# Fitting a minibinder to a head-closure protein

This site on a head-closure protein posed a problem of mixed chemistry: aromatic and methionine side chains lay among acids, amides and prolines. Covering nonpolar surface generally favors association, but polar groups stripped of water need new partners. A 90-residue minibinder had to reconcile these demands. Every structure here, and every gain, loss or tie, was a computational estimate rather than a measurement.

Target sequence: MTGFIDFASDFADMMIKHKGLRYCASTKDADGRSIPSASREFTFKGTHPQPAGQNDLRMLAEGSTPSSAIVIHSVQKLNITDNGKKGDVVIWDCEKYIVVQSNRRTGHHRNLLRKVQAGE

Starting binder: MKIIVLQDDDVFNVFIKTKEKIDKEKARKLAKDALKEVMKRLGLKFDKKDFLFFDNFDKDKTYNITYLPKKIDAQAKIKKKKIKKLILNN

Computed backbone of the complex, before any changes:
């Protein structure tokens, strides 16, 4: 893969530390019952969040606005929901955002996130 | 001071990192001037009235302004250019 150094070197002093929740596999209690998957806090470096673009908003639920969806560019890969495992949740500005797309670009990942809905 | 303009489809994101805290109006002017220079390099004319903008200055010495084009023809012209990073150092 070429281009990874270009992103990291270009943005090295503009990366901010983000806090996220990454969900673990289910475990069992002493009685053998499944315990719901716990989240663990993790950190990653990424750009300051930016509003989602018009094409991003068209792919999200009707009525989505730039303030309800964000983009973060990261060197680390973030998890989307897959095979029933909940994707990564990023905590920003006292809100939770779940990763709905993570597309590989030259030297980084473009992550589209939406606000977590009530009850979700 | 370091300024990066990241083009993401039809959206421009301006990231500014300074050694000293600057006021919000100066940050907005720097971002506008940076976007104008980037659009000139893309062969596009900049008019601030053609953009919605969002600023976020919640981190010390790091300033972010995002510009979204309003007009359909501006969106199309910007999308025709490749996604690229442009770095402006001062």
């Amino acid at each position: 893969m070429t281009g990874f150094i270009d992103f990291a070197s270009d943005f090295a002093d503009m990366m901010i530390k983000h806090k996220g929740l990454r969900y673990c596999a289910s475990t069992k209690d002493a009685d053998g019952r499944s315990i719901p998957s716990a989240s663990r806090e993790f950190t990653f470096k990424g750009t300051h969040p930016q509003p989602a673009g018009q094409n991003d908003l068209r792919m999200l639920a009707e009525g989505s606005t730039p303030s309800s969806a964000i983009v973060i560019h990261s060197v680390q890969k973030l998890n989307i929901t897959d095979n029933g495992k909940k994707g990564d949740v990023v905590i920003w500005d006292c809100e939770k955002y779940i990763v709905v797309q993570s597309n590989r670009r030259t030297g980084h990942h473009r992550n589209l996130l939406r606000k977590v809905q009530a009850g979700e | 001071m370091k300024i990066i303009v990241l083009q993401d489809d039809d959206v421009f994101n301006v990231f500014i990192k300074t050694k000293e805290k600057i006021d919000k109006e100066k940050a907005r002017k720097l971002a506008k001037d940076a976007l104008k220079e980037v659009m000139k390099r893309l062969g596009l004319k900049f008019d601030k009235k053609d953009f919605l903008f969002f600023d976020n200055f919640d981190k010390d010495k790091t300033y972010n302004i995002t510009y979204l084009p309003k007009k359909i023809d501006a969106q199309a012209k910007i999308k025709k250019k490749k996604i690229k990073k442009l770095i402006l150092n001062n």

Substitutions always refer to the binder, and each variant was built on the best design so far.

## The binder's sheet and loops

The starting design had no reliable placement on the target, so its residues had no assignable partners. The first variant, K59R, exchanged one positive loop residue for another. It was predicted to bind on par with the start and was set aside. Its placement remained uncertain.

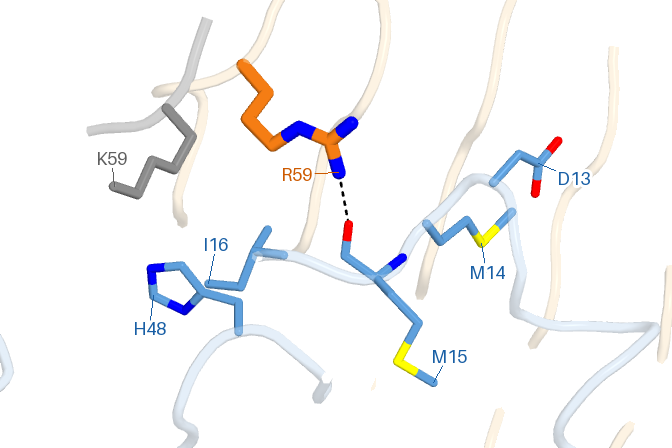
K59R near target M14, I16 and H48, with the old side chain gray, the new one orange and target residues blue. Here and below, any dashes link polar atoms that lie close in one sampled model; the discussion ignores those that don't recur across predictions.

I4W/N13Y/N64T put large aromatics on the first two strands and a threonine on the fourth. The computed result was a loss of binding. Without a dependable complex, no contact could explain it.

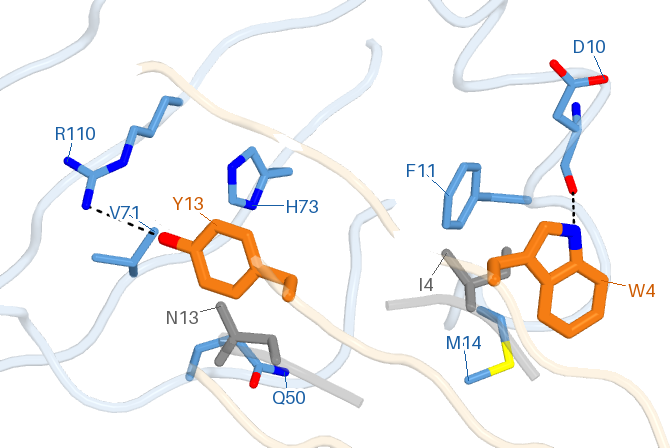
I4W and N13Y near target F11, M14, Q50 and H73.

F15R/N56E/K59E charged two neutral strand positions and reversed a loop charge. Predicted affinity was lower. Docking stayed unresolved, and the three effects could not be separated.

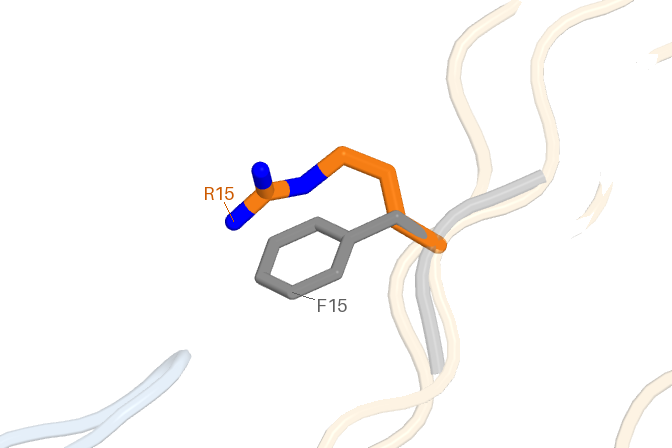
F15R, with the old binder laid onto the new pose and no target residue close enough to draw.

I4W/I16Y replaced two strand isoleucines with aromatics. With this pair, modelled affinity fell, again without a settled placement. Both tryptophan variants had fared poorly, but neither isolated I4W.

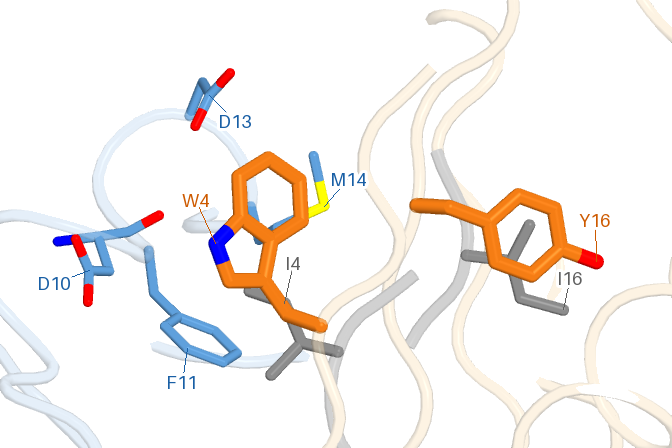
I4W and I16Y near target D10, F11, D13 and M14.

K2S shortened a first-strand lysine and removed its charge. This variant was expected to bind more weakly. No trustworthy contacts emerged, although losing a positive charge might matter beside an acidic surface.

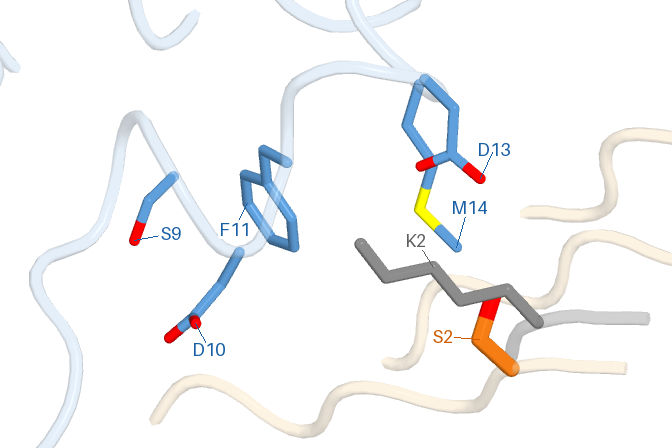
K2S near target D10, D13 and M14.

## The target's N-terminal segment

K85L replaced a fifth-strand lysine, still without a known partner, with leucine. The prediction was a gain in binding, and the substitution was kept. A credible complex now appeared, with the leucine against target I5. Leucine probably suited this nonpolar spot because it could be buried without the cost of desolvating a charge.

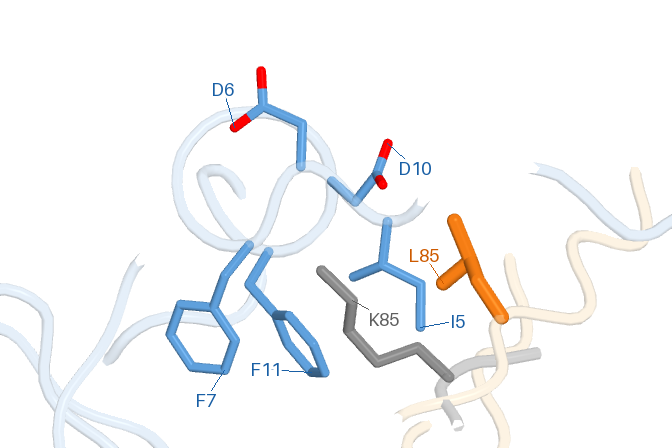
K85L near target I5, F7 and F11.

R41E reversed the charge of a helix residue that only grazed target T2. Computed affinity stayed about the same, so arginine remained. The glutamate leaned on T2 and hydrogen-bonded to it, while binder N56 lost a hydrogen bond to target H48. These changes may have offset each other.

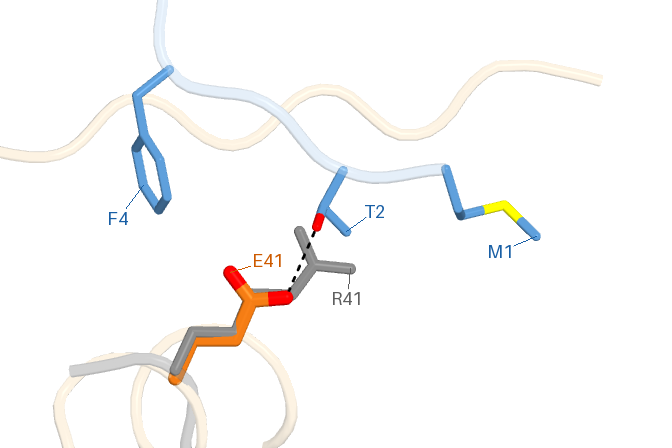
R41E near target M1, T2 and F4.

## The target's proline-rich loop and M14

T66S removed a methyl group from a fourth-strand residue resting on target P51. Predicted affinity rose, and serine was carried forward. It still touched P51. Binder D9 gained contact with target N55 and binder D10 hydrogen-bonded to the target Q54 backbone, although binder N56 lost its bond to target H48. The smaller side chain may have let the neighboring loop settle against the target.

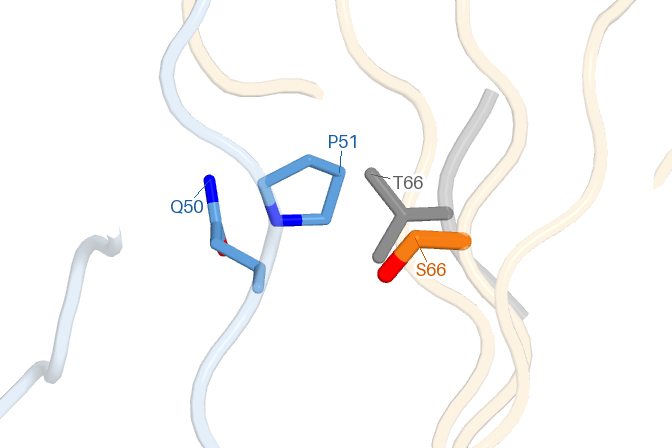
T66S near target Q50 and P51.

N13S shortened a second-strand residue that lay against target Q50 and hydrogen-bonded to it. This variant was predicted to bind more strongly and became the best design so far. Serine preserved both interactions, while binder T62 gained a hydrogen bond to target H48 and binder L85 met target I5 again. A compact polar group perhaps allowed better seating.

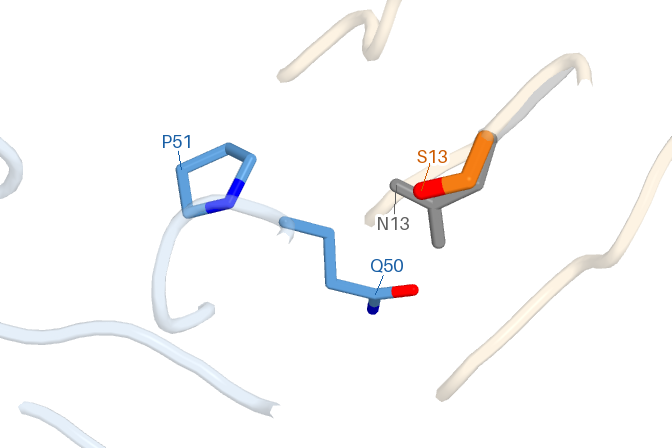
N13S near target Q50 and P51.

K17Q neutralized a second-strand lysine lying against target M14. The modelled result was weaker binding, and lysine stayed. Glutamine kept the M14 contact and added a hydrogen bond to the target D13 backbone, but binder T62 lost its bond to target H48. The new bond may not have repaid the loss of positive charge near acidic D13.

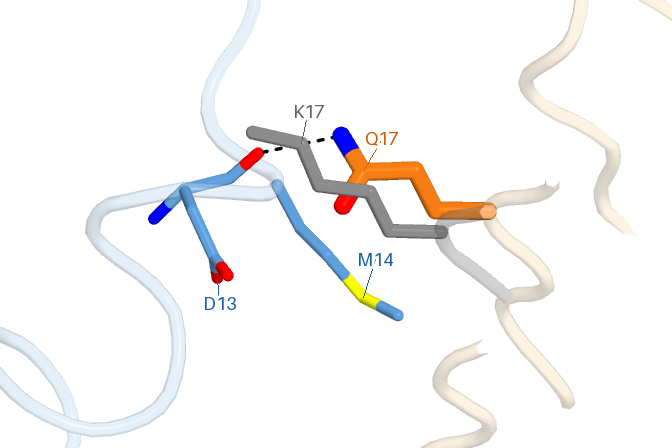
K17Q near target D13 and M14.

L68V trimmed a fourth-strand leucine that touched target P66. Predicted affinity was essentially unchanged, and valine was not adopted. It touched target P51 instead. Binder P69 and Q75 gained hydrogen bonds to target Q54 and N55, respectively, while binder D9 and T62 lost contacts, suggesting an even trade.

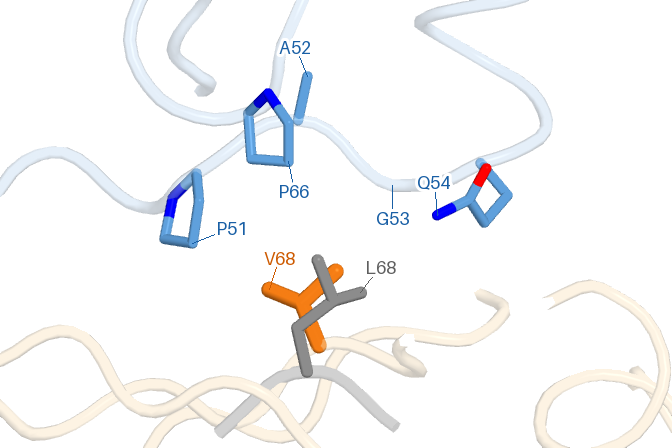
L68V near target P51, A52 and P66.

## Across the sheet's contact face

T62I/I87E made two opposite changes in polarity. Binder T62 had hydrogen-bonded to target H48, and binder I87 had contacted target I5 and D10. Modelled affinity increased, and both were retained.

The new isoleucine covered target M14 and I16 while bonding to H48 through its own backbone. The glutamate still touched target I5 but brought a like charge near target D10. Elsewhere, binder K2 formed a salt bridge with that aspartate, and binder D8 lost a hydrogen bond to target H73. Added nonpolar burial was a plausible benefit, but neither substitution was tested alone.

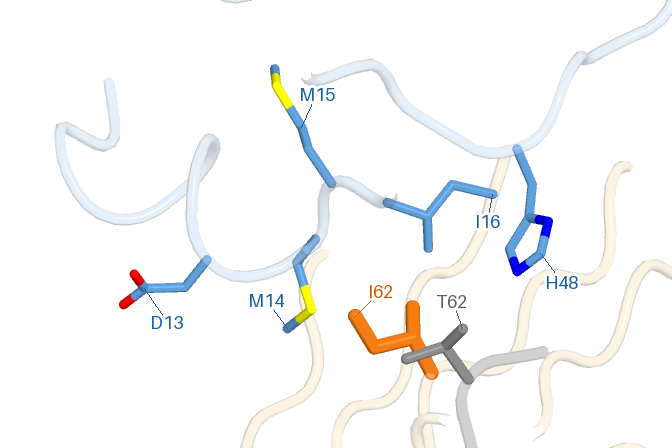
T62I near target M14, I16 and H48.

I62E/L68R/L85F altered three nonpolar contacts. Binder I62 had covered target M14 and I16, L68 had touched target P51 and P66, and L85 had rested on target F11. The variant was predicted to bind far more weakly and was discarded.

Glutamate scarcely reached target I16, arginine hydrogen-bonded to the target A52 backbone, and phenylalanine contacted target I5, F7 and F11. Binder N56 also lost its hydrogen bond to the target P49 backbone. Charging two nonpolar contact sites could have been costly, though crowding by phenylalanine could not be excluded.

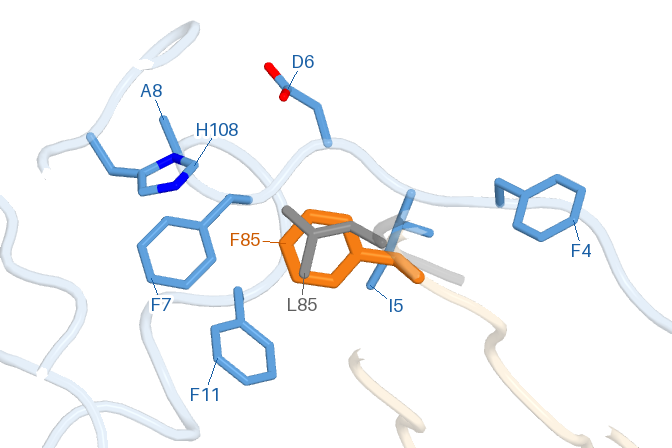
L85F near target I5, F7 and F11.

K17F replaced the lysine that now both touched target M14 and hydrogen-bonded to the target D13 backbone. The computed result was a large loss of binding, so lysine again stayed. The ring kept only the M14 contact. Despite new contacts elsewhere, binder K2, I4 and L6 lost their packing against target M14, F11 and H73, respectively. Both replacements at position 17 removed a charge, which probably mattered, and the bulky ring may also have displaced the first strand.

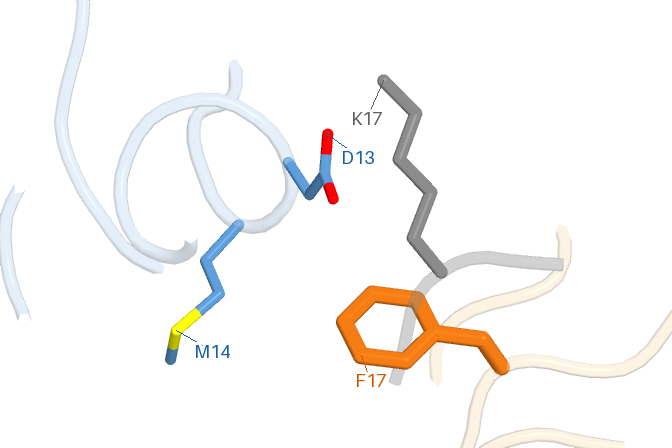
K17F near target D13 and M14.

F57E/L68Q/L88I changed three separate spots. Binder F57 had only brushed target H48, L68 had lain on target P51 and P66, and L88 had touched target F4. Predicted affinity was higher, and all three were carried forward.

The backbone of E57 hydrogen-bonded to target H48, Q68 bonded to the target A52 backbone, and I88 met target T2. Binder D8 regained its bond to target H73, while binder K2 lost its salt bridge and binder S13 its bond to target Q50. Better polar pairing may have helped, but arginine at 68 had bonded to A52 in a much poorer variant, so that bond alone guaranteed nothing.

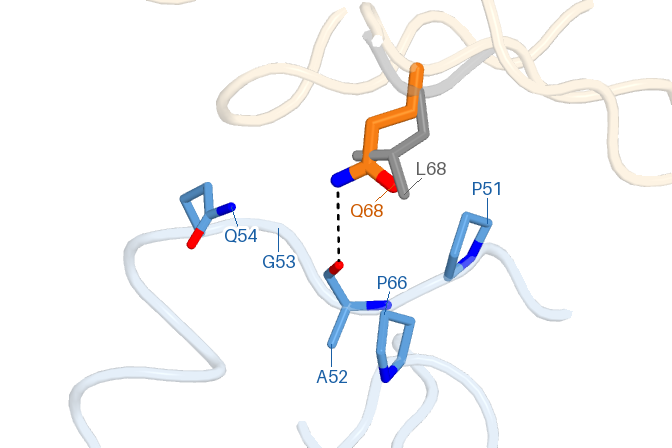
L68Q near target P51, A52 and P66.

V5A/N56I/Q68L combined a truncation with two nonpolar replacements. Binder V5 had no persistent target partner. N56 had nestled against target H48 and W92 and hydrogen-bonded to the target P49 backbone, while Q68 had bonded to the target A52 backbone. With these substitutions, expected affinity fell, and they were dropped.

Neither alanine nor isoleucine held a lasting target contact, and leucine merely skimmed A52. Nonpolar side chains cannot hydrogen-bond to backbone groups, a likely cost here, although V5A might also have weakened the binder's fold.

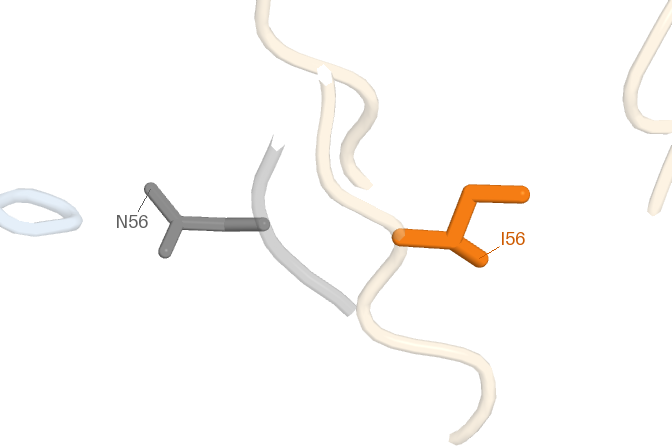
N56I, with the old binder laid onto the new pose and no target residue close enough to draw.

## The assembled interface

The best design overall carried N13S/F57E/T62I/T66S/L68Q/K85L/I87E/L88I. It was predicted to bind far better than the start, with a confidently modelled interface.

Final binder: MKIIVLQDDDVFSVFIKTKEKIDKEKARKLAKDALKEVMKRLGLKFDKKDFLFFDNEDKDKIYNISYQPKKIDAQAKIKKKKIKLLEINN

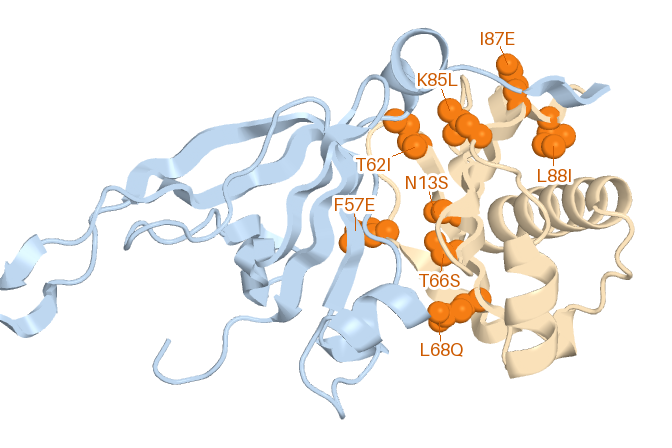
The whole final complex, with the target pale blue, the binder pale orange and side chains that differ from the start as orange spheres.

The predictions favored nonpolar cover for the target's I5, F7, F11, M14 and I16, supplied by binder I4, F15, I62 and L85. Binder L85 and E87 also paired backbone to backbone with target I5 and G3. Beside this patch, binder K2 and K17 faced target D13, with K2 forming a salt bridge. At the polar end, binder D8 engaged target H73 and R110, and binder D9 and D10 bonded to the backbone around target Q54.

Along the target's proline-rich loop, the models favored small serines at binder positions 13 and 66, and the best design used amides at 56 and 68 to reach backbone groups. They argued against removing either lysine at 2 or 17 and, less certainly because the substitutions came in groups, against tryptophan at 4, an acid at 62 or a nonpolar residue at 56.